Side-chain replacements in a minibinder against a pyridoxamine 5'-phosphate oxidase domain protein

The target, a pyridoxamine 5'-phosphate oxidase N-terminal domain-containing protein from Gammaproteobacteria: MSEISKQELEDITQRYQELMASQQTLLLSTASANGVPDISYAPFVRDDEGVFYIYVSEMACHTVNLLNNPQASILFIRPESESPNLFARERAVLSCSVSEISRDDVIYADRIQALQDKFGEVVSVLGSLPDFHLFALRPENGRYIIGFGRAFSINMNDGSLRHI

The starting design, a 90-residue minibinder: SSKAELKKQMRILIKLFKQFPNDKQAKEVIKVLSEVLKDDDFDEEDLLKILQLGVRIYVLKKGMVDRPANGITAEDILKQLIRLRRENKQ

Backbone model:
């Protein structure tokens, strides 16, 4: 298998975390109950344990999909303008389980405040509509790809990388 | 929510609609919400209904979400908002 030093893995782990931290939206893959795929995006916040939170309306296809099929894949990908080789764009792919955070949940107000701090006052008025849902996207497995034969599985418990 | 909190949210919504300075529907929503804010006769239930109608118009006009086709437009919701305002004044 690969012979990547502990220091190199730590440096690459930092790149992976910086890729995600550099973006305010995530690319989102969902599917209907019958498996019909959809691709979309959402603004997000992330907690200290690496859980992603999105606040989305039932008018959007991905919301209906998540209510009926609580699984998602998310993608963070380096923009084309920052990718010297378009056949090998730096990216992280995370498979997530999904749960809804009820408006009665103790963390609901905190997560909405985090979204409002990041995205502005519009978030506070969206909550007046009962068809907006707060979802927790919990990564269960993932891969980080840099190119040049460097692909890594992500340990979802501690965020560490292992060369594939 | 208290009446004070609902009125605070209406002020935020007015600020958001000002992002459409040449939009006739946005101007009408601002007018209705401003009148509601000056009128102490609205109960909490009516304030919530008015706020929800206004937020839905905003969401539709901004394009923040896909809209299920077939049925109510932003204009239809605006007519409901104006009717609700008129009924409460009478």
């Amino acid at each position: 298998m690969s012979e990547i030093s502990k220091q190199e893995l730590e440096d690459i782990t930092q790149r992976y975390q910086e890729l995600m931290a550099s973006q305010q939206t995530l690319l989102l893959s969902t599917a209907s109950a019958n498996g019909v795929p959809d691709i979309s995006y959402a603004p997000f916040v992330r907690d200290d344990e690496g859980v992603f939170y999105i606040y989305v309306s039932e008018m959007a296809c991905h919301t209906v999909n998540l209510l009926n099929n609580p699984q998602a894949s998310i993608l963070f990908i380096r923009p084309e303008s920052e990718s010297p080789n378009l056949f090998a764009r730096e990216r992280a792919v995370l498979s997530c389980s999904v749960s809804e955070i009820s408006r009665d949940d103790v963390i609901y107000a905190d997560r909405i405040q985090a979204l409002q701090d990041k995205f502005g006052e519009v978030v506070s008025v969206l909550g007046s509509l009962p068809d907006f849902h707060l979802f927790a996207l919990r990564p269960e497995n993932g891969r980080y790809i840099i190119g040049f034969g460097r692909a890594f599985s992500i340990n979802m418990n501690d965020g560490s990388l292992r060369h594939i | 929510s208290s009446k004070a909190e609902l009125k605070k949210q209406m002020r935020i919504l007015i600020k958001l609609f000002k992002q459409f300075p040449n939009d006739k529907q946005a101007k009408e929503v601002i007018k209705v919400l401003s009148e509601v804010l000056k009128d102490d006769d609205f109960d909490e239930e009516d304030l919530l209904k008015i706020l929800q109608l206004g937020v839905r118009i905003y969401v539709l006009k901004k394009g923040m979400v896909d809209r299920p086709a077939n049925g109510i437009t932003a204009e239809d919701i605006l007519k409901q908002l104006i009717r609700l305002r008129r009924e409460n004044k009478q």

The site centred on a helical stretch of the target bearing Glu121, Val122, Ser124, Val125, Leu126 and Ser128. Beside it lay the loop residues Met59, Leu129, Pro130 and Asp131 and the strand residues Ser57 and Phe132. The binder met this surface with its first and third helices and the loop following the third. All structures, and all judgements of whether binding rose, fell or held, came from computation rather than measurement. The starting design served as the first lead.

Trial 1. Binder Val55, in helix 3, rested against target Val125, Leu126 and Leu129. As a variant of the current lead, Val55 to Ile was predicted to be an equally effective binder. Isoleucine reached the same residues, while binder Leu51 lost touch with target Ser128. The hydrophobic patch apparently accommodated an extra carbon without rewarding it, and valine stayed.

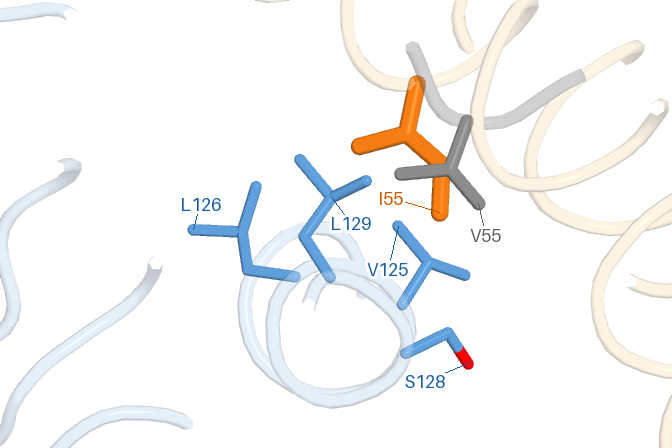
Val55 to Ile beside target Val125, Leu126, Ser128 and Leu129, with the old side chain gray, the new one orange and the target's residues blue. Dashes in these pictures mark polar contacts in a single prediction; only those that persist from model to model count as bonds in the text.

Trial 2. Binder Gln52, in helix 3, hydrogen-bonded to the backbone of target Ser128 and lay against Leu129. The replacement was Gln52 to Leu, and the predicted outcome was a decline in binding. Leucine touched target Asp131 instead, and several neighbouring contacts rearranged. Trading an amide that satisfied the backbone for a hydrocarbon beside a carboxylate probably explained the loss.

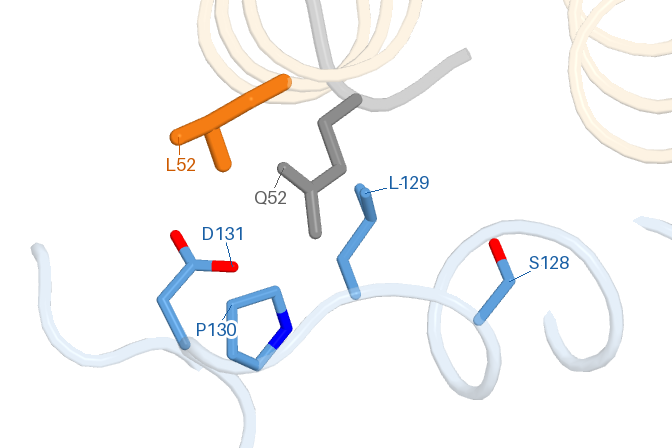
Gln52 to Leu, with target Ser128, Leu129, Pro130 and Asp131.

Trial 3. Binder Leu60, in helix 3, leaned on target Met59. With Leu60 to Val, predicted binding held steady against the current lead. The shorter valine only grazed the methionine, and binder Asp66 came near the like-charged target Asp38. Leucine's contact therefore seemed to contribute little, although the lead retained it.

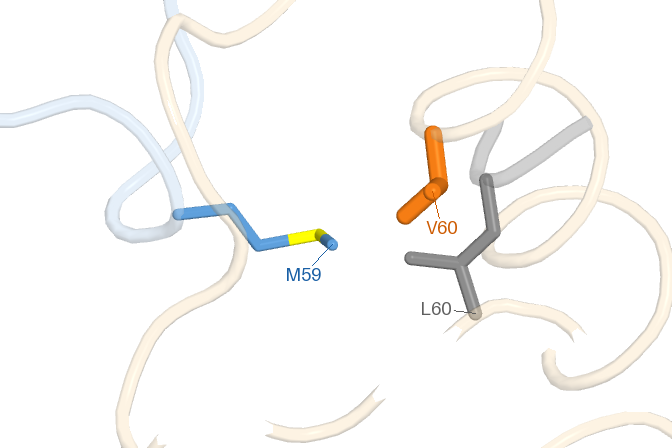
Leu60 to Val, with target Met59.

Trial 4. Gln52 to Tyr altered the binder residue that bonded to the backbone of target Ser128. This variant was predicted to bind more weakly than the current lead. Tyrosine lay against target Leu129 and Asp131 but made no such bond. Binder Asp66 gained contacts with target Ser40 and Tyr41, whereas binder Leu51, Val55 and Arg56 each lost some packing. As with leucine, other contacts apparently could not replace the glutamine's hydrogen bond.

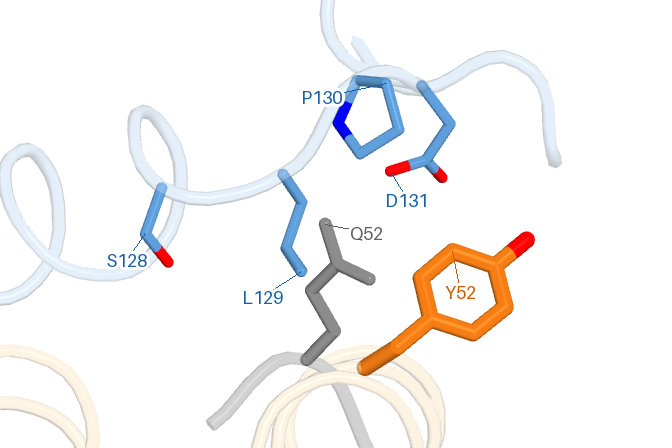
Gln52 to Tyr, with target Ser128, Leu129, Pro130 and Asp131.

Trial 5. Binder Leu60, the neighbour of target Met59, was changed to Phe. The computed outcome was an improvement, and the variant became the current lead. Phenylalanine kept the methionine contact, and binder Asp66 gained a hydrogen bond to the backbone of target Cys61. Aromatic rings pair well with methionine's polarizable sulfur, which may explain why the ring helped when the aliphatic leucine and valine had been interchangeable.

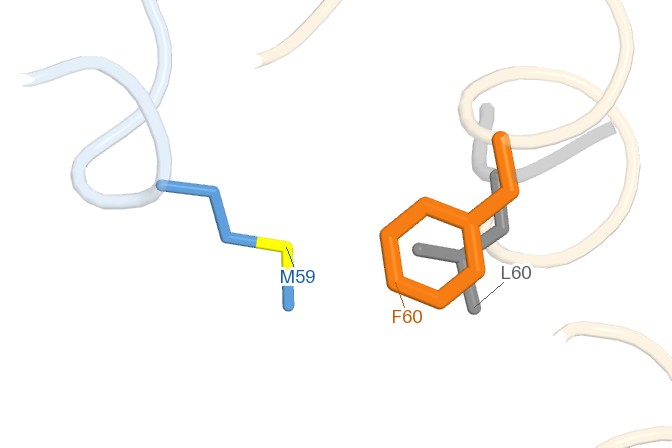
Leu60 to Phe, with target Met59.

Trial 6. The binder received Gln9 to Arg, Gln52 to Asp, Phe60 to Tyr and Asp66 to Tyr. The old residues had touched target Val125, Ser128 and Leu129, Met59, and Cys61, respectively. Predicted binding deteriorated sharply, and the binder could not be placed reliably on the target. Asp52 would have lacked glutamine's hydrogen-bond donor and brought negative charge near target Asp131, but no single replacement could be blamed.

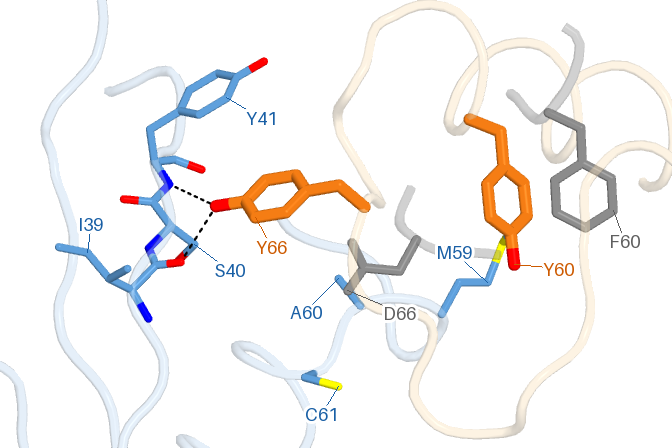
Asp66 to Tyr and Phe60 to Tyr, with target Ile39, Ser40, Tyr41, Met59, Ala60 and Cys61.

Trial 7. This trial combined Lys15 to Arg, Gln52 to His, Arg56 to Glu and Val65 to Leu. Binder Lys15 and Arg56 had formed salt bridges with target Glu121 and Asp131, respectively, while Gln52 had bonded to target Ser128 and Val65 had touched target Met59. The variant was predicted to be a far weaker binder than the current lead. In a shifted pose, Arg15 kept its salt bridge, Leu65 reached target Met59 and Ala60, and His52 bonded to Asp131 instead of Ser128. Glu56 placed a negative charge beside that same aspartate, a likely contributor to the loss, though not one tested alone.

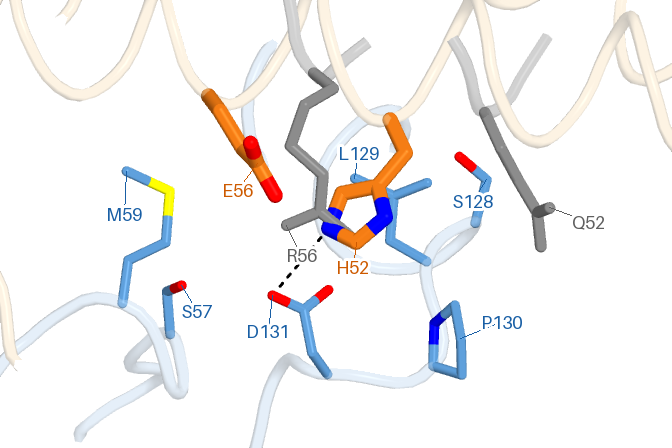
Gln52 to His and Arg56 to Glu, with target Ser57, Met59 and Ser128 through Asp131.

Trial 8. The binder's replacements were Met10 to Ile, Val55 to Thr, Val59 to Ile and Lys61 to Ser. Val55 had rested on target Val125, Leu126 and Leu129, and Val59 on target Phe132; the other two had no consistent partner. The predicted outcome was essentially no change, so the lead stood. Threonine, branched like valine, preserved the packing at position 55, while Ile59 only brushed target Leu126, Leu129 and Phe132. Similar shapes apparently sufficed, even though binder Gln9 and Tyr58 lost contact with target Val125 and Val122, respectively.

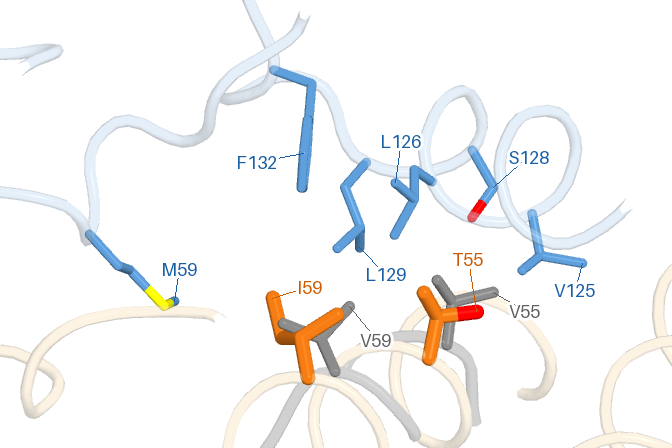
Val55 to Thr and Val59 to Ile, with target Met59, Val125, Leu126, Ser128, Leu129 and Phe132.

Trial 9. Binder Val59, in helix 3, sat against target Phe132. With Val59 to Asn, predicted binding fell far below that of the current lead, and no dependable complex emerged. An amide among hydrophobic side chains would probably give up its bonds to water without finding new partners, a cost that the isoleucine of trial 8 would not have paid.

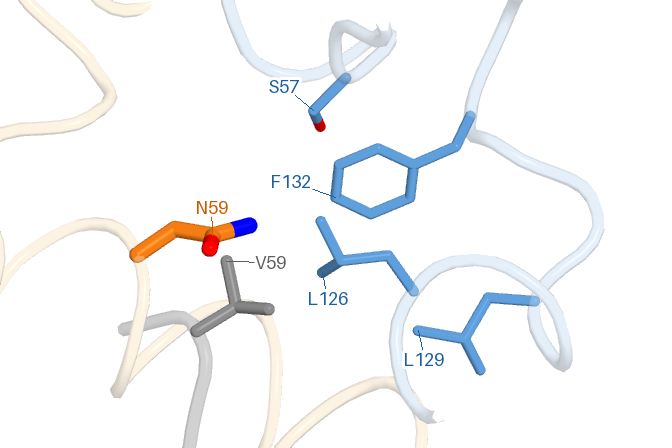
Val59 to Asn, with target Ser57, Leu126, Leu129 and Phe132.

Trial 10. Leu51 to Tyr, Phe60 to Ala, Met64 to Arg and Asp66 to Pro were made together, at binder positions that had touched target Ser128, Met59, Leu126 and Cys61, respectively. The variant was predicted to bind far more weakly, and its position on the target was uncertain. Removing the ring beside Met59 and putting a charge beside Leu126 were both plausible causes, but their effects could not be separated.

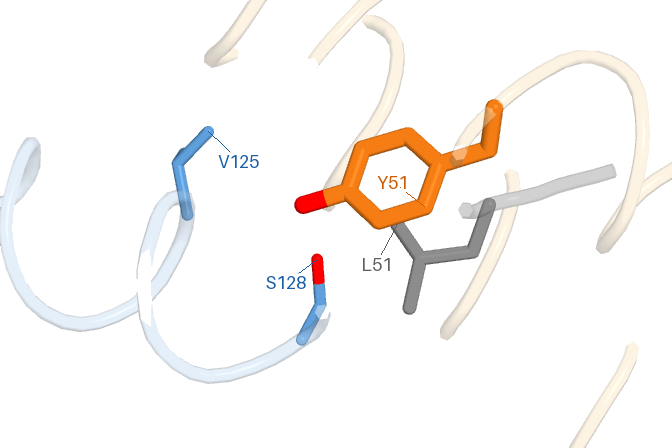
Leu51 to Tyr, with target Val125 and Ser128.

Trial 11. The binder was given Gln52 to Met, Val55 to Ala, Phe60 to Ser and Asp66 to Ala. Gln52 and Asp66 had bonded to the target backbone, Val55 had covered the patch around target Leu126, and Phe60 had met target Met59. The computed outcome was a steep decline. The pose moved, and Met52 lay along target Leu129, Pro130 and Asp131 without a hydrogen bond. Both alanines made only glancing contact, and Ser60 had no regular partner. The smaller side chains probably left the interface underfilled, compounding the loss of the backbone bonds.

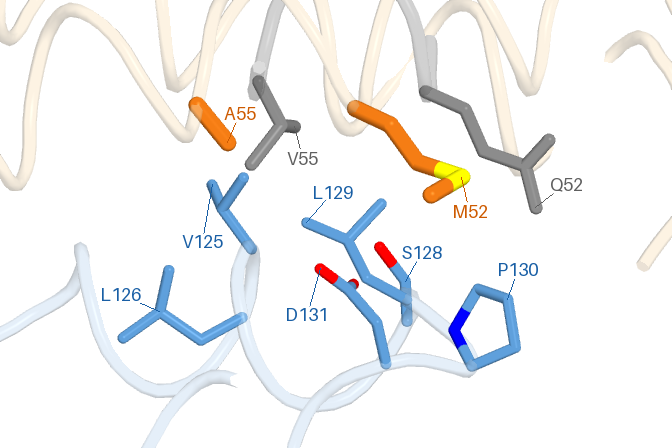
Gln52 to Met and Val55 to Ala, with target Val125, Leu126 and Ser128 through Asp131.

Trial 12. Binder Gln9, in helix 1, lay against target Val125. With Gln9 to Asn, predicted binding deteriorated relative to the current lead. Asparagine kept that contact and even added a hydrogen bond to target Ser128, so the contacts alone did not explain the result. Asparagine's poorer fit to helical structure may have played a part.

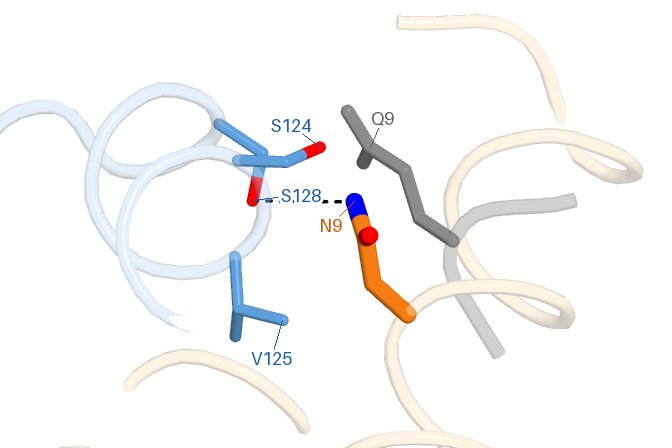
Gln9 to Asn, with target Ser124, Val125 and Ser128.

Trial 13. This variant of the binder carried Gln52 to Asn, Arg56 to Met, Val65 to Met and Asp66 to Met. The old residues had supplied the bond to target Ser128, the salt bridge to Asp131, a contact with Met59 and the bond to Cys61, respectively. It was predicted to be a much weaker binder, with no trustworthy docking arrangement. Methionine could not reproduce the polar interactions, and asparagine may have been too short to reach Ser128, though the individual costs were unknown.

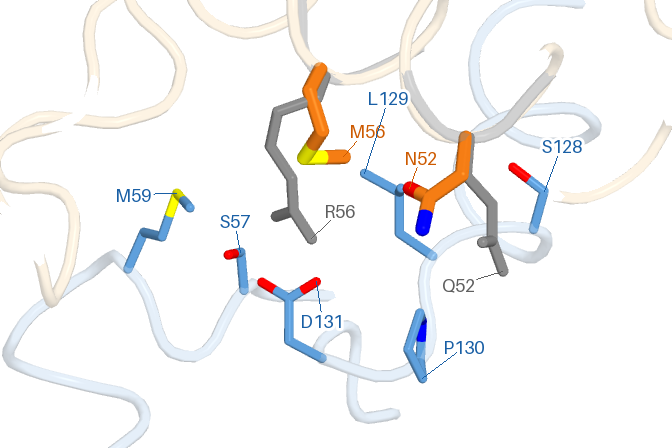
Arg56 to Met and Gln52 to Asn, laid onto the earlier design's pose, with target Ser57, Met59 and Ser128 through Asp131.

Trial 14. Binder Arg56, in helix 3, stretched along target Met59 and Leu129 and paired with Asp131. It alone was changed, Arg56 to Ile. The predicted outcome was a large decline, and the complex could no longer be modelled with confidence. Arginine's long stem and terminal charge apparently suited this half-nonpolar, half-acidic surface in a way that a short hydrocarbon could not. The glutamate and methionine variants were consistent with that reading.

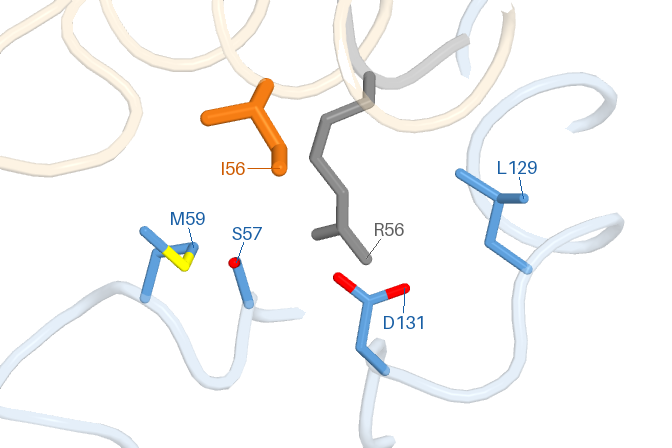
Arg56 to Ile, with target Ser57, Met59, Leu129 and Asp131.

Trial 15. Binder Ile72 lay in a loop and had no lasting contact with the target. With Ile72 to Pro, predicted binding improved, and the variant became the current lead. Proline also stayed clear of the target, and the bond between binder Asp66 and target Cys61 disappeared, suggesting that it was dispensable. The contacts did not account for the gain; proline may have stiffened the loop in a useful shape.

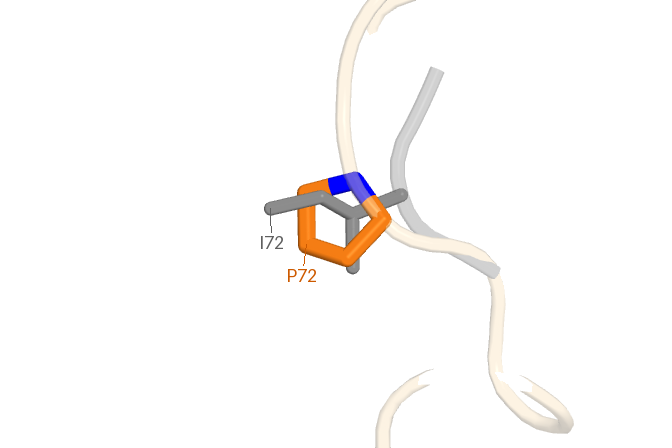
Ile72 to Pro, with no target residue near enough to be drawn.

Trial 16. Helix 3 of the binder received Leu51 to Asn, Gln52 to His, Val55 to Ile and Phe60 to Trp. The first three positions had covered target Val125, Leu126, Ser128 and Leu129, and the last had touched Met59. The variant was predicted to bind far more weakly than the current lead, and no convincing bound structure was obtained. Since Ile55 alone had been neutral, suspicion fell on the other replacements, particularly the loss of Gln52.

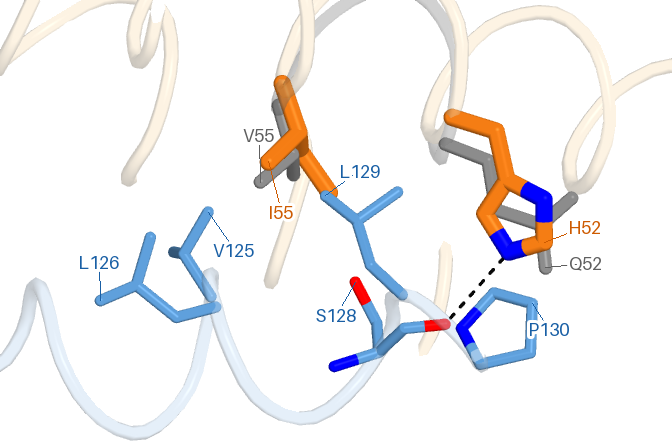
Val55 to Ile and Gln52 to His, with target Val125, Leu126, Ser128, Leu129 and Pro130.

Trial 17. The binder's replacements were Gln9 to Leu, Met10 to Ile, Val55 to Thr and Ala69 to Pro. In the current lead, Gln9 only skimmed target Ser124, Val125 and Ser128, Val55 rested on Val125, Leu126 and Leu129, and the other two made no regular contact. The predicted outcome was an improvement, and all four were carried forward. Leu9 settled against Ser124 and Val125, Thr55 kept valine's partners, and Ile10 and Pro69 remained off the interface. Binder Met64 lost a contact with target Val122. Because Ile10 and Thr55 had belonged to a neutral set in trial 8, better nonpolar packing by Leu9 or loop stiffening by Pro69 seemed likelier explanations, but neither was isolated.

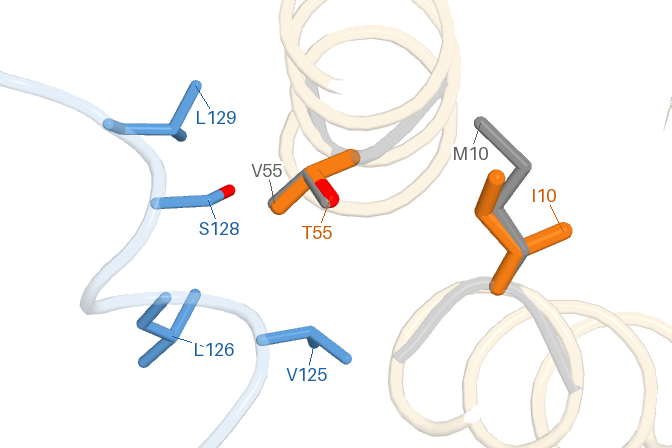
Val55 to Thr and Met10 to Ile, with target Val125, Leu126, Ser128 and Leu129.

The lead from trial 17 was the best design overall: SSKAELKKLIRILIKLFKQFPNDKQAKEVIKVLSEVLKDDDFDEEDLLKILQLGTRIYVFKKGMVDRPPNGPTAEDILKQLIRLRRENKQ

It differed from the start by Gln9 to Leu, Met10 to Ile, Val55 to Thr, Leu60 to Phe, Ala69 to Pro and Ile72 to Pro. Its interface was modelled with confidence, and its predicted binding was far better than the starting design's.

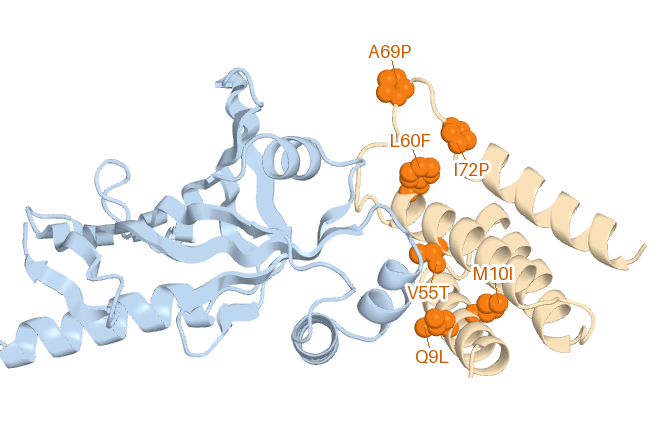
The whole final complex, with the target pale blue, the binder pale orange and the side chains that differ from the start as orange spheres.

For this target, the predictions favored a largely nonpolar face with well-placed polar anchors. Binder Gln52 supplied an amide for the backbone of target Ser128, and Arg56 a long cation for Asp131; every variant that replaced either was predicted to bind more weakly. A positive residue at binder position 15 paired with target Glu121, although its value was never tested alone.

Around these anchors, the predictions favored a branched side chain (Val, Ile or Thr) at binder position 55, a small hydrophobic one at 59, and phenylalanine at 60 against target Met59. In the best design, binder Leu9, Ile12, Leu16, Tyr58 and Met64 covered the target's helical Val122, Val125 and Leu126. Proline at binder position 72 helped without touching the target. The changes to avoid, on these predictions, were asparagine at binder positions 9 and 59, loss of either anchor at 52 and 56, and probably negative charge near target Asp131 or the shrinking of several packing residues at once.